# Mutating a nanobody against a Gfo/Idh/MocA-like oxidoreductase domain

A surface that mixes exposed hydrocarbon with charged side chains and open loop backbone poses an awkward problem. A binder can gain by covering the greasy parts, but every polar group it buries along the way loses water and needs a new partner. The site considered here is such a surface, on the Gfo/Idh/MocA-like oxidoreductase N-terminal domain-containing protein from a Gammaproteobacteria bacterium.

Target sequence: MINWGIFGTGMIARALAVSIRDSEGSNLKAVASRSIEKAERFAEKYNCLAIEGYENLLNIDELDAIYVATPHDSHFDLALASIEAKKSVLCKKANDH

Starting nanobody: QVQLVESGGGLVQAGGSLRLSCAVSGRTSGIYELGWFRQAPGKEREFVATIIYSSGGTLYADSVKGRFTISRDTAKNMVFLQMNSLKIEDTALYYCAVEAIIDYDASGLADTEFYWGQGTQVTVSS

This is the structural model for those sequences.
């Protein structure tokens, strides 16, 4: 069972939440947003924990992997922080298939 | 405050092609990413494709890779979806979506707003 965390609540975050829910062996554990209200709305829809602030997501020891679904300017910093917390990282990239 | 108008839907035979268009108007500053989602009867709205407004970088759902191509026209604030080799399973209401950056915090992390269109129907027949 792979426990996923997501940074962000936007377009790609919604796509990933559905994919994780439909997959065997994956679980969506938590989502983080700068806005607790956005995190809570997302978490209620996709049945996960709502976390205010991206740094606080990394404190959840159960997480095995992090998907970075925020706008491009923040991808590198968030990916680096996730690797430093010893979590596998997946980012949305321009031109990545 | 942002308006999205989809067009180009219709009835097409399996194996055929359609091109969807979406015009974005209103407050278009901060547009970061444009995309397409679809909703088949009895199913949740699902991701199809996105494109980064500035760079043109794309991402596709696995079910449409190699068949669908997203593109945009930054001068006209439009996004397009070229759909080739259409299958009956592609029948759905297709929604244009836009994500716009509205704020940055002191650390430089963005906050966004998400806008949907009304949808355009694509029906694929055998």

All structures and binding outcomes here come from computational prediction, and none is measured. Residues are numbered sequentially along each chain, without an antibody numbering scheme. Mutations are always in the nanobody, and each variant is compared with the template, meaning the best design so far. The first template is the starting nanobody, which cannot be placed reliably on the target.

## E to F at position 99, A to Y at position 110

Putting these two aromatic rings into CDR3 decreases predicted affinity. Neither design has a dependable binding geometry, so contacts cannot explain the drop. The template stays.

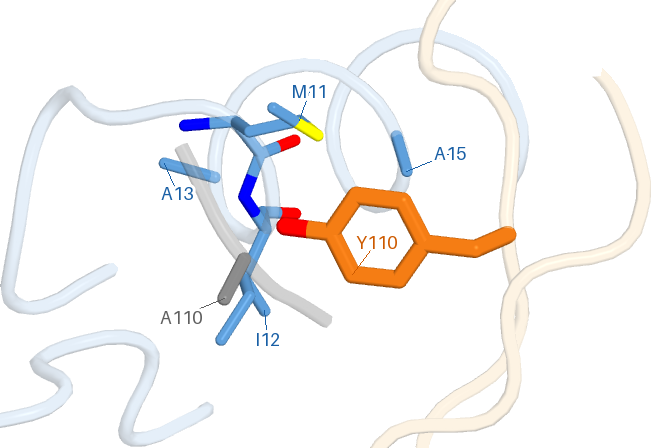
A to Y at position 110 near target M11, I12 and A15, with the old binder overlaid on the new pose, the old side chain gray, the new one orange and target residues blue. Here and below, any dashes link polar atoms that lie close in one sampled model; a bond that most other predictions lack is treated as absent in the text.

## F to S at position 114

Computed binding is about the same with serine replacing this CDR3 phenylalanine. Placement remains uncertain, so the result says little about what the position needs in a formed interface. The mutation is not kept.

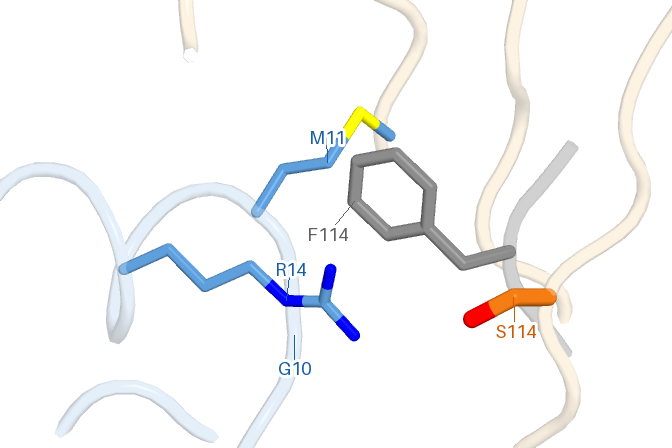
F to S at position 114, beside target G10, M11 and R14.

## E to P at position 33, L to W at position 59

With proline in CDR1 and tryptophan in CDR2, the variant scores roughly level with the template. There are still no trustworthy contacts to interpret, and both mutations are set aside.

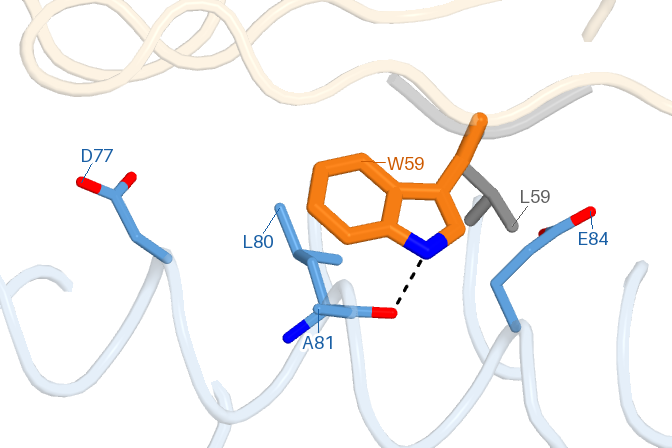
L to W at position 59 near target D77, L80 and E84, with the old binder overlaid on the new pose.

## A to F at position 110, T to M at position 112

These larger, greasier CDR3 side chains are predicted to impair binding. The added hydrophobic surface does not settle the nanobody onto the target, and the starting design remains the template.

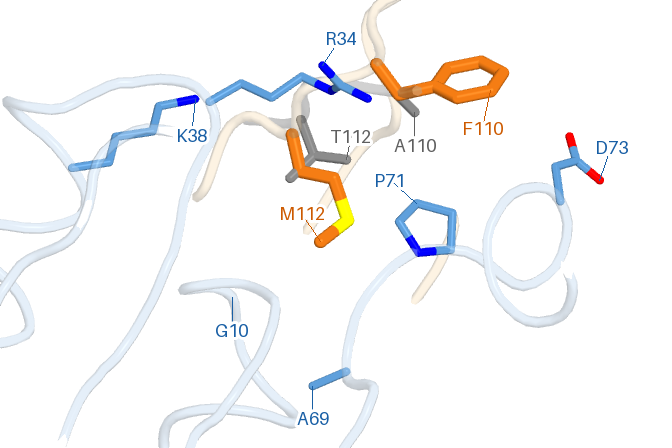
A to F at position 110 and T to M at position 112, near target R34, K38 and P71.

## I to L at position 102

Predicted affinity increases with this single CDR3 mutation. The nanobody now takes up a well-defined pose, although its L102 only grazes target K38.

So light a contact hardly explains the gain. Isoleucine branches next to the backbone and leucine one carbon farther out, so the swap may let the loop adopt a more suitable shape. The L102 variant becomes the template.

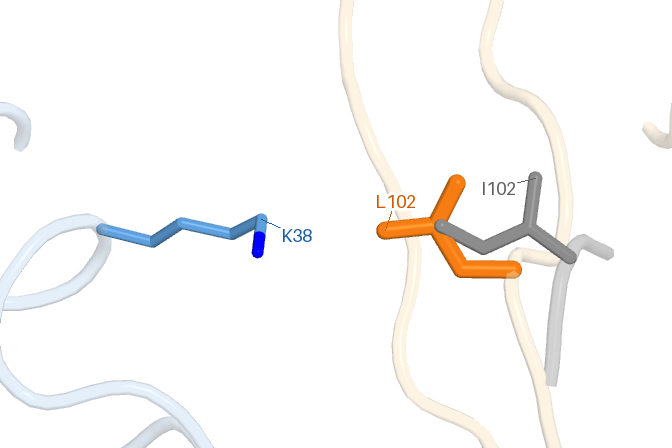
I to L at position 102, beside target K38.

## L to P at position 34, A to W at position 97, D to E at position 103

Computed binding goes down sharply with this trio, and the defined pose disappears. In the template, binder L34 brushes target M11, binder A97 rests against that methionine, and binder D103 forms a salt bridge with target R34.

Proline could distort the backbone, tryptophan could crowd a space that suits alanine, and glutamate could carry its charge too far out. These possibilities cannot be separated, and none of the mutations is kept.

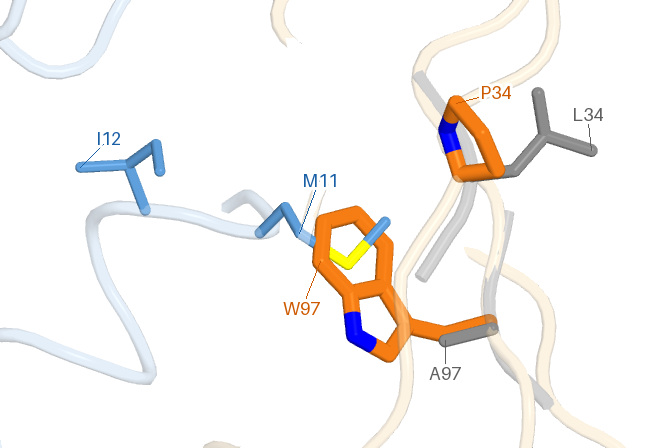
A to W at position 97 and L to P at position 34 near target M11 and I12, with the variant overlaid on the earlier pose.

## E to Y at position 33, A to N at position 110, T to Y at position 112

This variant scores below the template and has no reliable placement. Beforehand, binder E33 lies against target M11, binder A110 and T112 lean on target P71, and the A110 backbone hydrogen-bonds to target Y54. Every replacement is larger, so crowding is a plausible cause. The template is unchanged.

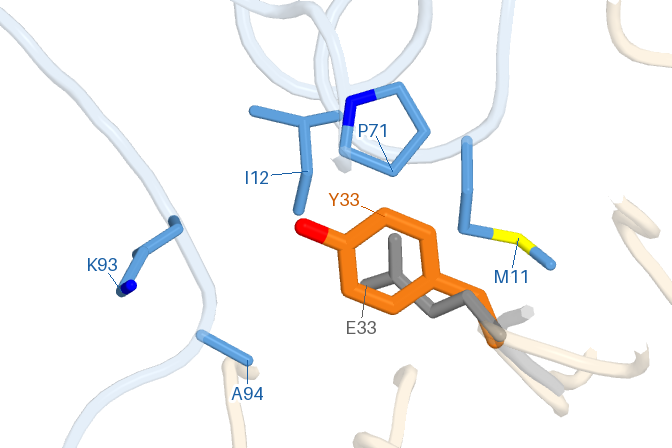
E to Y at position 33, near target M11, I12 and P71.

## S to D at position 29, F to M at position 114

Together these mutations are predicted to improve binding. Position 29, in CDR1, makes no lasting target contact in either form. Binder F114 covers target G10, M11 and R14, whereas M114 keeps only G10 and M11. Binder A97 also loses its contact with target M11.

A shorter contact list can therefore accompany a better prediction. Flexible methionine may fit here more comfortably than a rigid ring, though an indirect effect of D29 is possible. Both mutations carry forward.

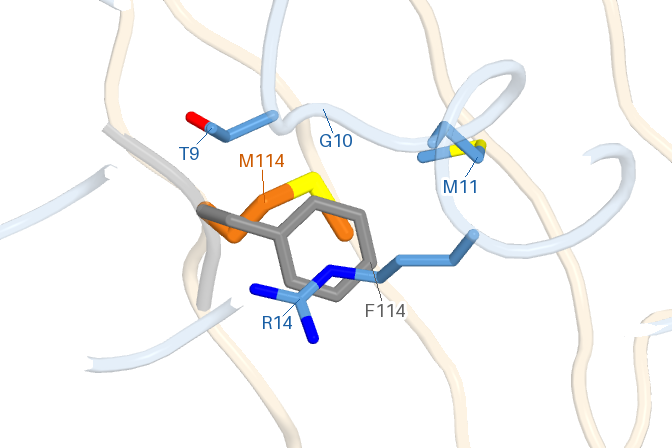
F to M at position 114, beside target G10, M11 and R14.

## T to P at position 50, D to L at position 111, T to Q at position 112

Predicted affinity decreases steeply, and the variant's placement becomes uncertain. In the template, binder T50 lightly touches target M11 and I12. Binder D111 lies along target R34 and pairs with target K38, while binder T112 meets target P71 and hydrogen-bonds to K38 through its backbone.

Leucine removes a negative charge from a positive patch, and proline may disturb the strand leading into CDR2. Either could contribute, and all three mutations are dropped.

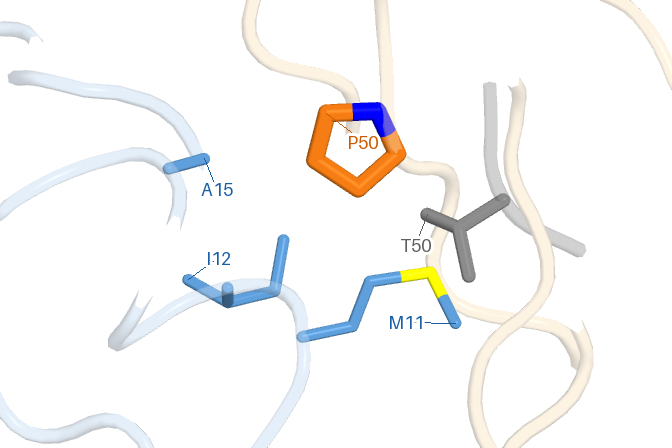
T to P at position 50, near target M11, I12 and A15.

## G to N at position 30, E to T at position 33

Computed binding goes up with this CDR1 pair. Position 30 has no steady partner on the target, and binder T33 sits against target M11 and I12 just as E33 does. Threonine may suit these hydrophobic neighbors because it has no charge to bury, but its effect is not isolated.

Elsewhere, binder Y32 reaches target T70 and binder A97 regains target M11. Binder L109 leaves target L78, binder T112 leaves target P71, and binder D62 approaches the similarly charged target D22. Both mutations join the template.

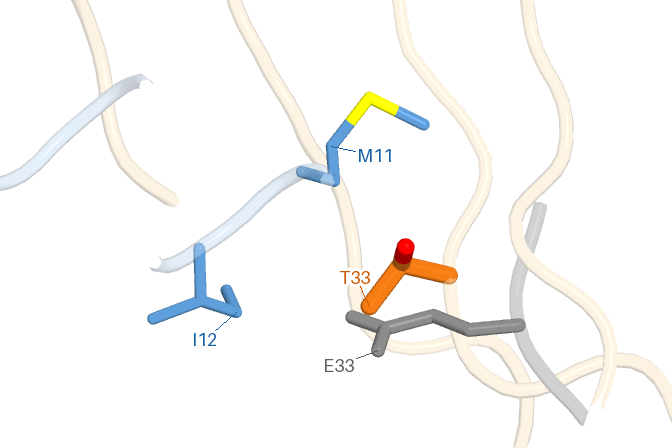
E to T at position 33, beside target M11 and I12.

## L to M at position 34, T to A at position 58, A to K at position 100

With one mutation in each CDR, the variant scores above the template. Binder M34 skims target M11 as leucine does, and positions 58 and 100 have no persistent target contact before or after. Binder Y32 parts from target T70, and binder I52 from target A94. The contacts do not account for the improvement, but all three mutations are retained.

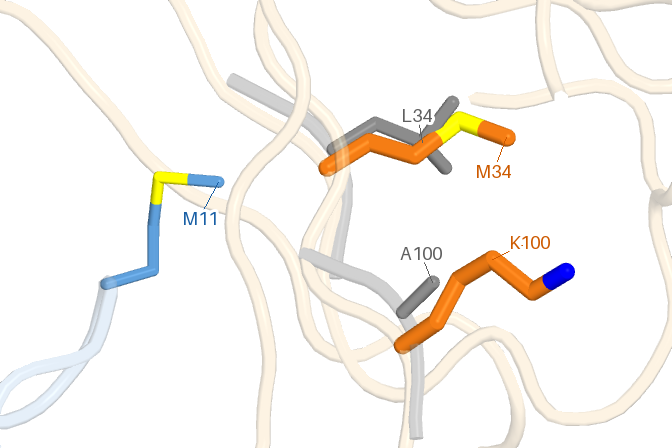
L to M at position 34 and A to K at position 100, shown with target M11.

## Y to R at position 104, A to S at position 106, M to F at position 114

These CDR3 mutations are predicted to impair binding severely. Binder Y104 spreads across target P71, H72 and D73, but R104 reaches only D73, forming a salt bridge. Position 106 loses its faint touch on target H75, and binder F114 recovers target R14.

Binder L109 also loses target F76, and the binder A110 backbone loses its hydrogen bonds to target Y54 and T70. The new salt bridge apparently cannot repay this wider loosening of the loop. The template stays.

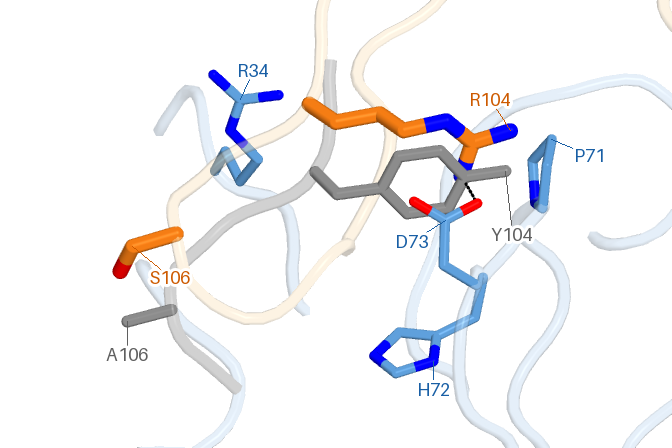
Y to R at position 104 and A to S at position 106, near target P71, H72 and D73.

## Y to R at position 53, G to I at position 57

Predicted affinity decreases with this CDR2 pair. Neither residue at position 53 engages the target steadily, while binder I57, unlike glycine, just reaches target K92 and K93. Over in CDR3, L109 trades target F76 for L78, which may be a poorer fit. The variant is discarded.

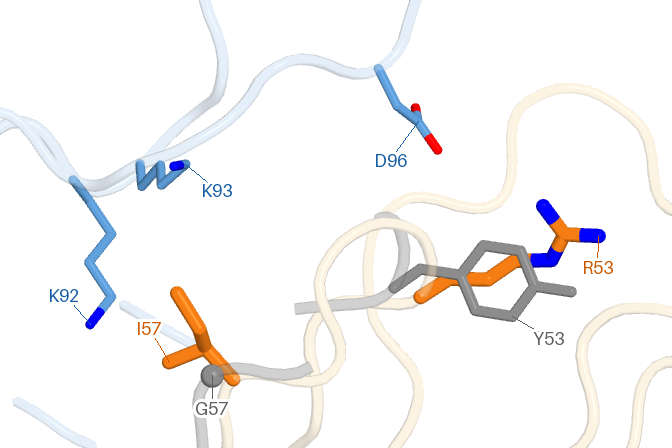
G to I at position 57 and Y to R at position 53, shown with target K92, K93 and D96.

## A to P at position 110, T to D at position 112

Computed binding goes down, and the pose moves. The backbone of binder A110 hydrogen-bonds to target Y54, T70 and the P71 backbone. Proline still touches T70 and P71 but makes none of those bonds, plausibly because it lacks an amide hydrogen and constrains the loop. Binder D112 preserves the backbone bond to target K38.

Binder Y32 and L109 gain contacts, but binder I52, Y104 and G108 lose theirs with target I12, H72 and D73, respectively. Neither mutation is kept.

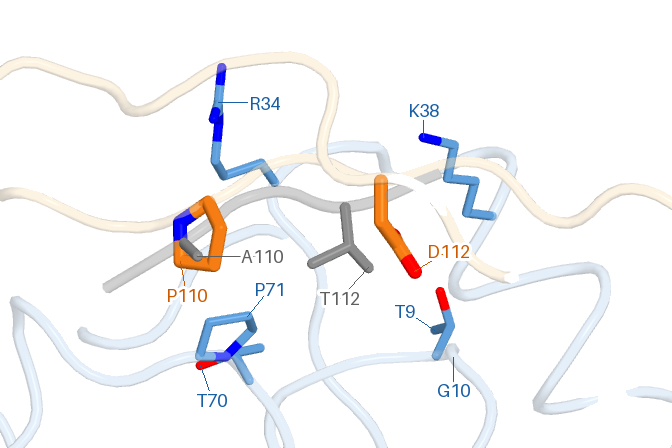
A to P at position 110 and T to D at position 112, near target K38, T70 and P71.

## G to I at position 57

On its own, I57 scores below the template. It adds packing against target A94 where glycine has none, and binder S107 and L109 pick up target H72. However, L109 again loses target F76.

This mutation alone is enough to lower the prediction, perhaps because extra bulk in CDR2 alters how CDR3 is seated. Glycine stays.

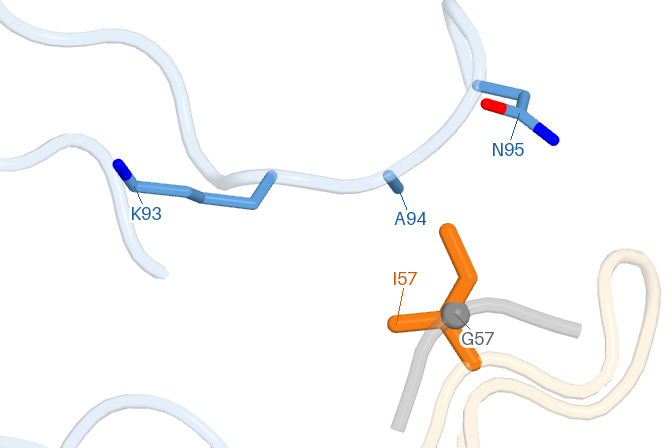
G to I at position 57, beside target K93, A94 and N95.

## V to W at position 98, D to Q at position 103, G to Q at position 108

A large decrease in predicted affinity follows these mutations, and no dependable pose remains. In the template, binder V98 grazes target M11, binder D103 pairs with target R34, and binder G108 bonds backbone to backbone with target D73.

Neutral Q103 cannot form the salt bridge, and the other mutations add considerable bulk. Any of them might be responsible, and all are rejected.

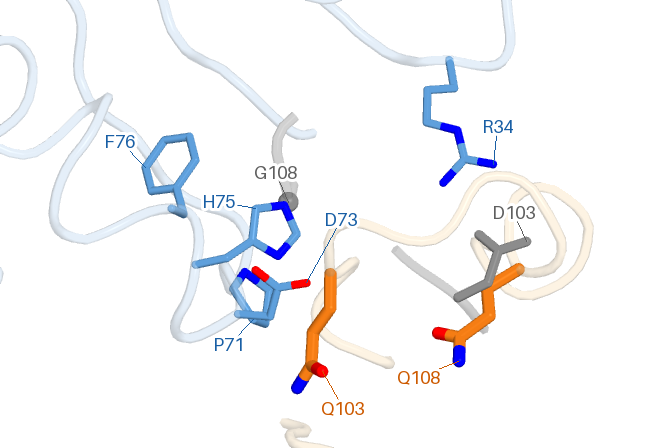
G to Q at position 108 and D to Q at position 103 near target R34, P71 and D73, with the variant overlaid on the earlier pose.

## Y to R at position 53, A to P at position 106

This combination is predicted to improve binding. Position 53 again has no stable target contact, and binder P106 brushes target H75 much as alanine does. The visible gain is next door, where binder D105 now rests against target Y54.

Proline may hold CDR3 closer to its bound shape, although a contribution from R53 cannot be excluded. Both enter the template.

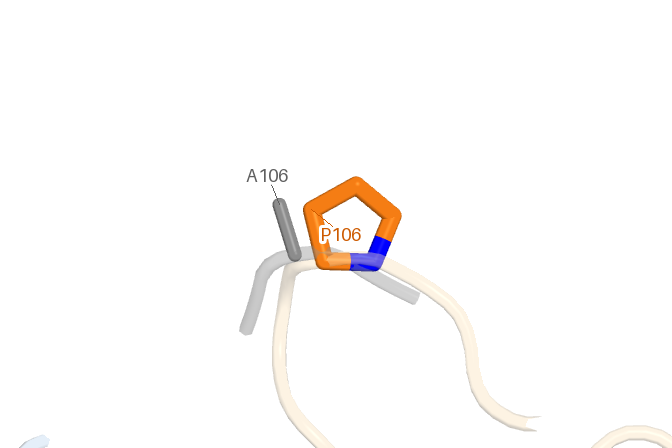
A to P at position 106, with no target residue near enough to be drawn.

## S to P at position 107, G to R at position 108

The variant scores far below the template and sits differently on the target. Binder P107 loses serine's light contacts with target Y54, H75 and F76. Binder R108 gives up glycine's backbone bond to target D73 and brings positive charge close to target R34.

Among other rearrangements, binder Y104 slides from target P71 and H72 to D73, and binder D105 leaves target R34. Repulsion and lost backbone freedom are both plausible causes. The template is unchanged.

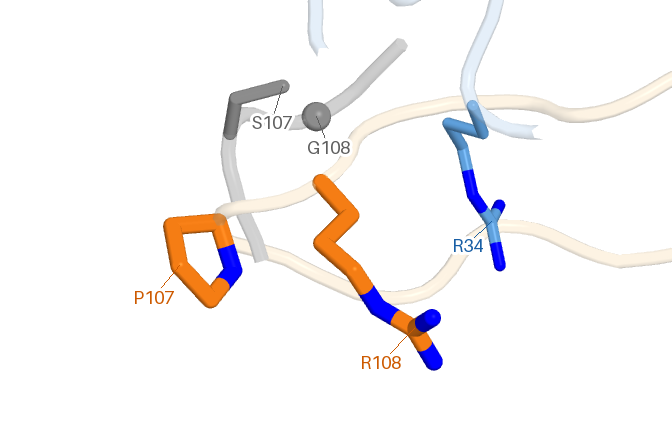
G to R at position 108 and S to P at position 107 near target R34, with the old binder overlaid on the new pose.

## L to R at position 102, D to S at position 111

Computed binding falls heavily with this pair. Where binder L102 merely skims target K38, R102 confronts it with a like charge. Binder S111 still lies against target R34 but loses aspartate's salt bridge to K38. Both changes probably worsen the charge match around the same lysine.

Binder D105 and A110 also lose their links to target Y54, and binder L109 loses target F76. Neither mutation is adopted.

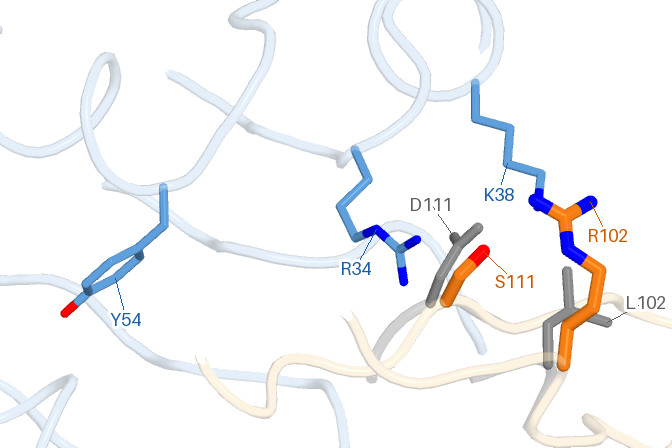
D to S at position 111 and L to R at position 102, near target R34, K38 and Y54.

## The resulting design

The best design is the template that acquires R53 and P106, and it also carries D29, N30, T33, M34, A58, K100, L102 and M114. It scores far above the starting nanobody and has a confidently predicted interface.

Final sequence: QVQLVESGGGLVQAGGSLRLSCAVSGRTDNIYTMGWFRQAPGKEREFVATIIRSSGGALYADSVKGRFTISRDTAKNMVFLQMNSLKIEDTALYYCAVEKILDYDPSGLADTEMYWGQGTQVTVSS

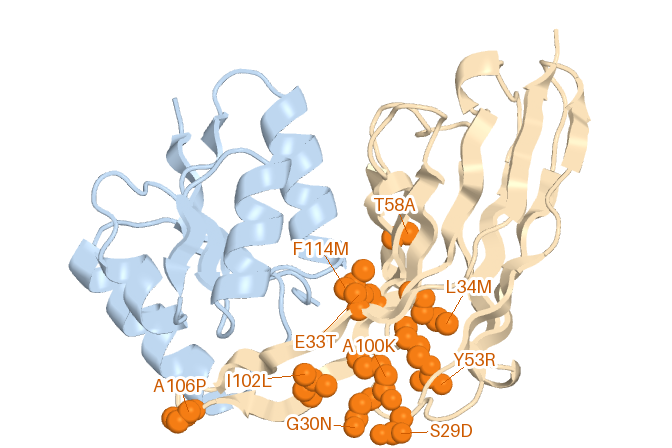
The whole final complex, with the target pale blue, the binder pale orange and side chains that differ from the start as orange spheres.

## What this target wants from a binder

The predictions favor an interface carried largely by CDR3, with acidic side chains facing the target's basic patch. Binder D103 pairs with target R34, and binder D111 and E113 pair with target K38. Beside that lysine, leucine at position 102 is the only mutation shown to improve predicted binding by itself.

Along target T70 to F76, they favor broad packing from binder Y104 and L109, with small residues at positions 108 and 110 whose backbones can hydrogen-bond to the target. Proline is accommodated at position 106.

Around target M11, I12 and A15, the favored cover is mostly uncharged: compact T33, T50 and A97, with hydrophobic F37, F47, I52, L59 and M114. Binder E99 supplies a partner for the backbone of target M11.

The predictions argue against isoleucine at position 57. They also disfavor variants that lose aspartate at 103 or 111, place arginine at 102, 104 or 108, enlarge 97, 98 or 110, or put proline at 34, 50, 107 or 110. Those warnings come from combined mutations, so each is less certain for any single position.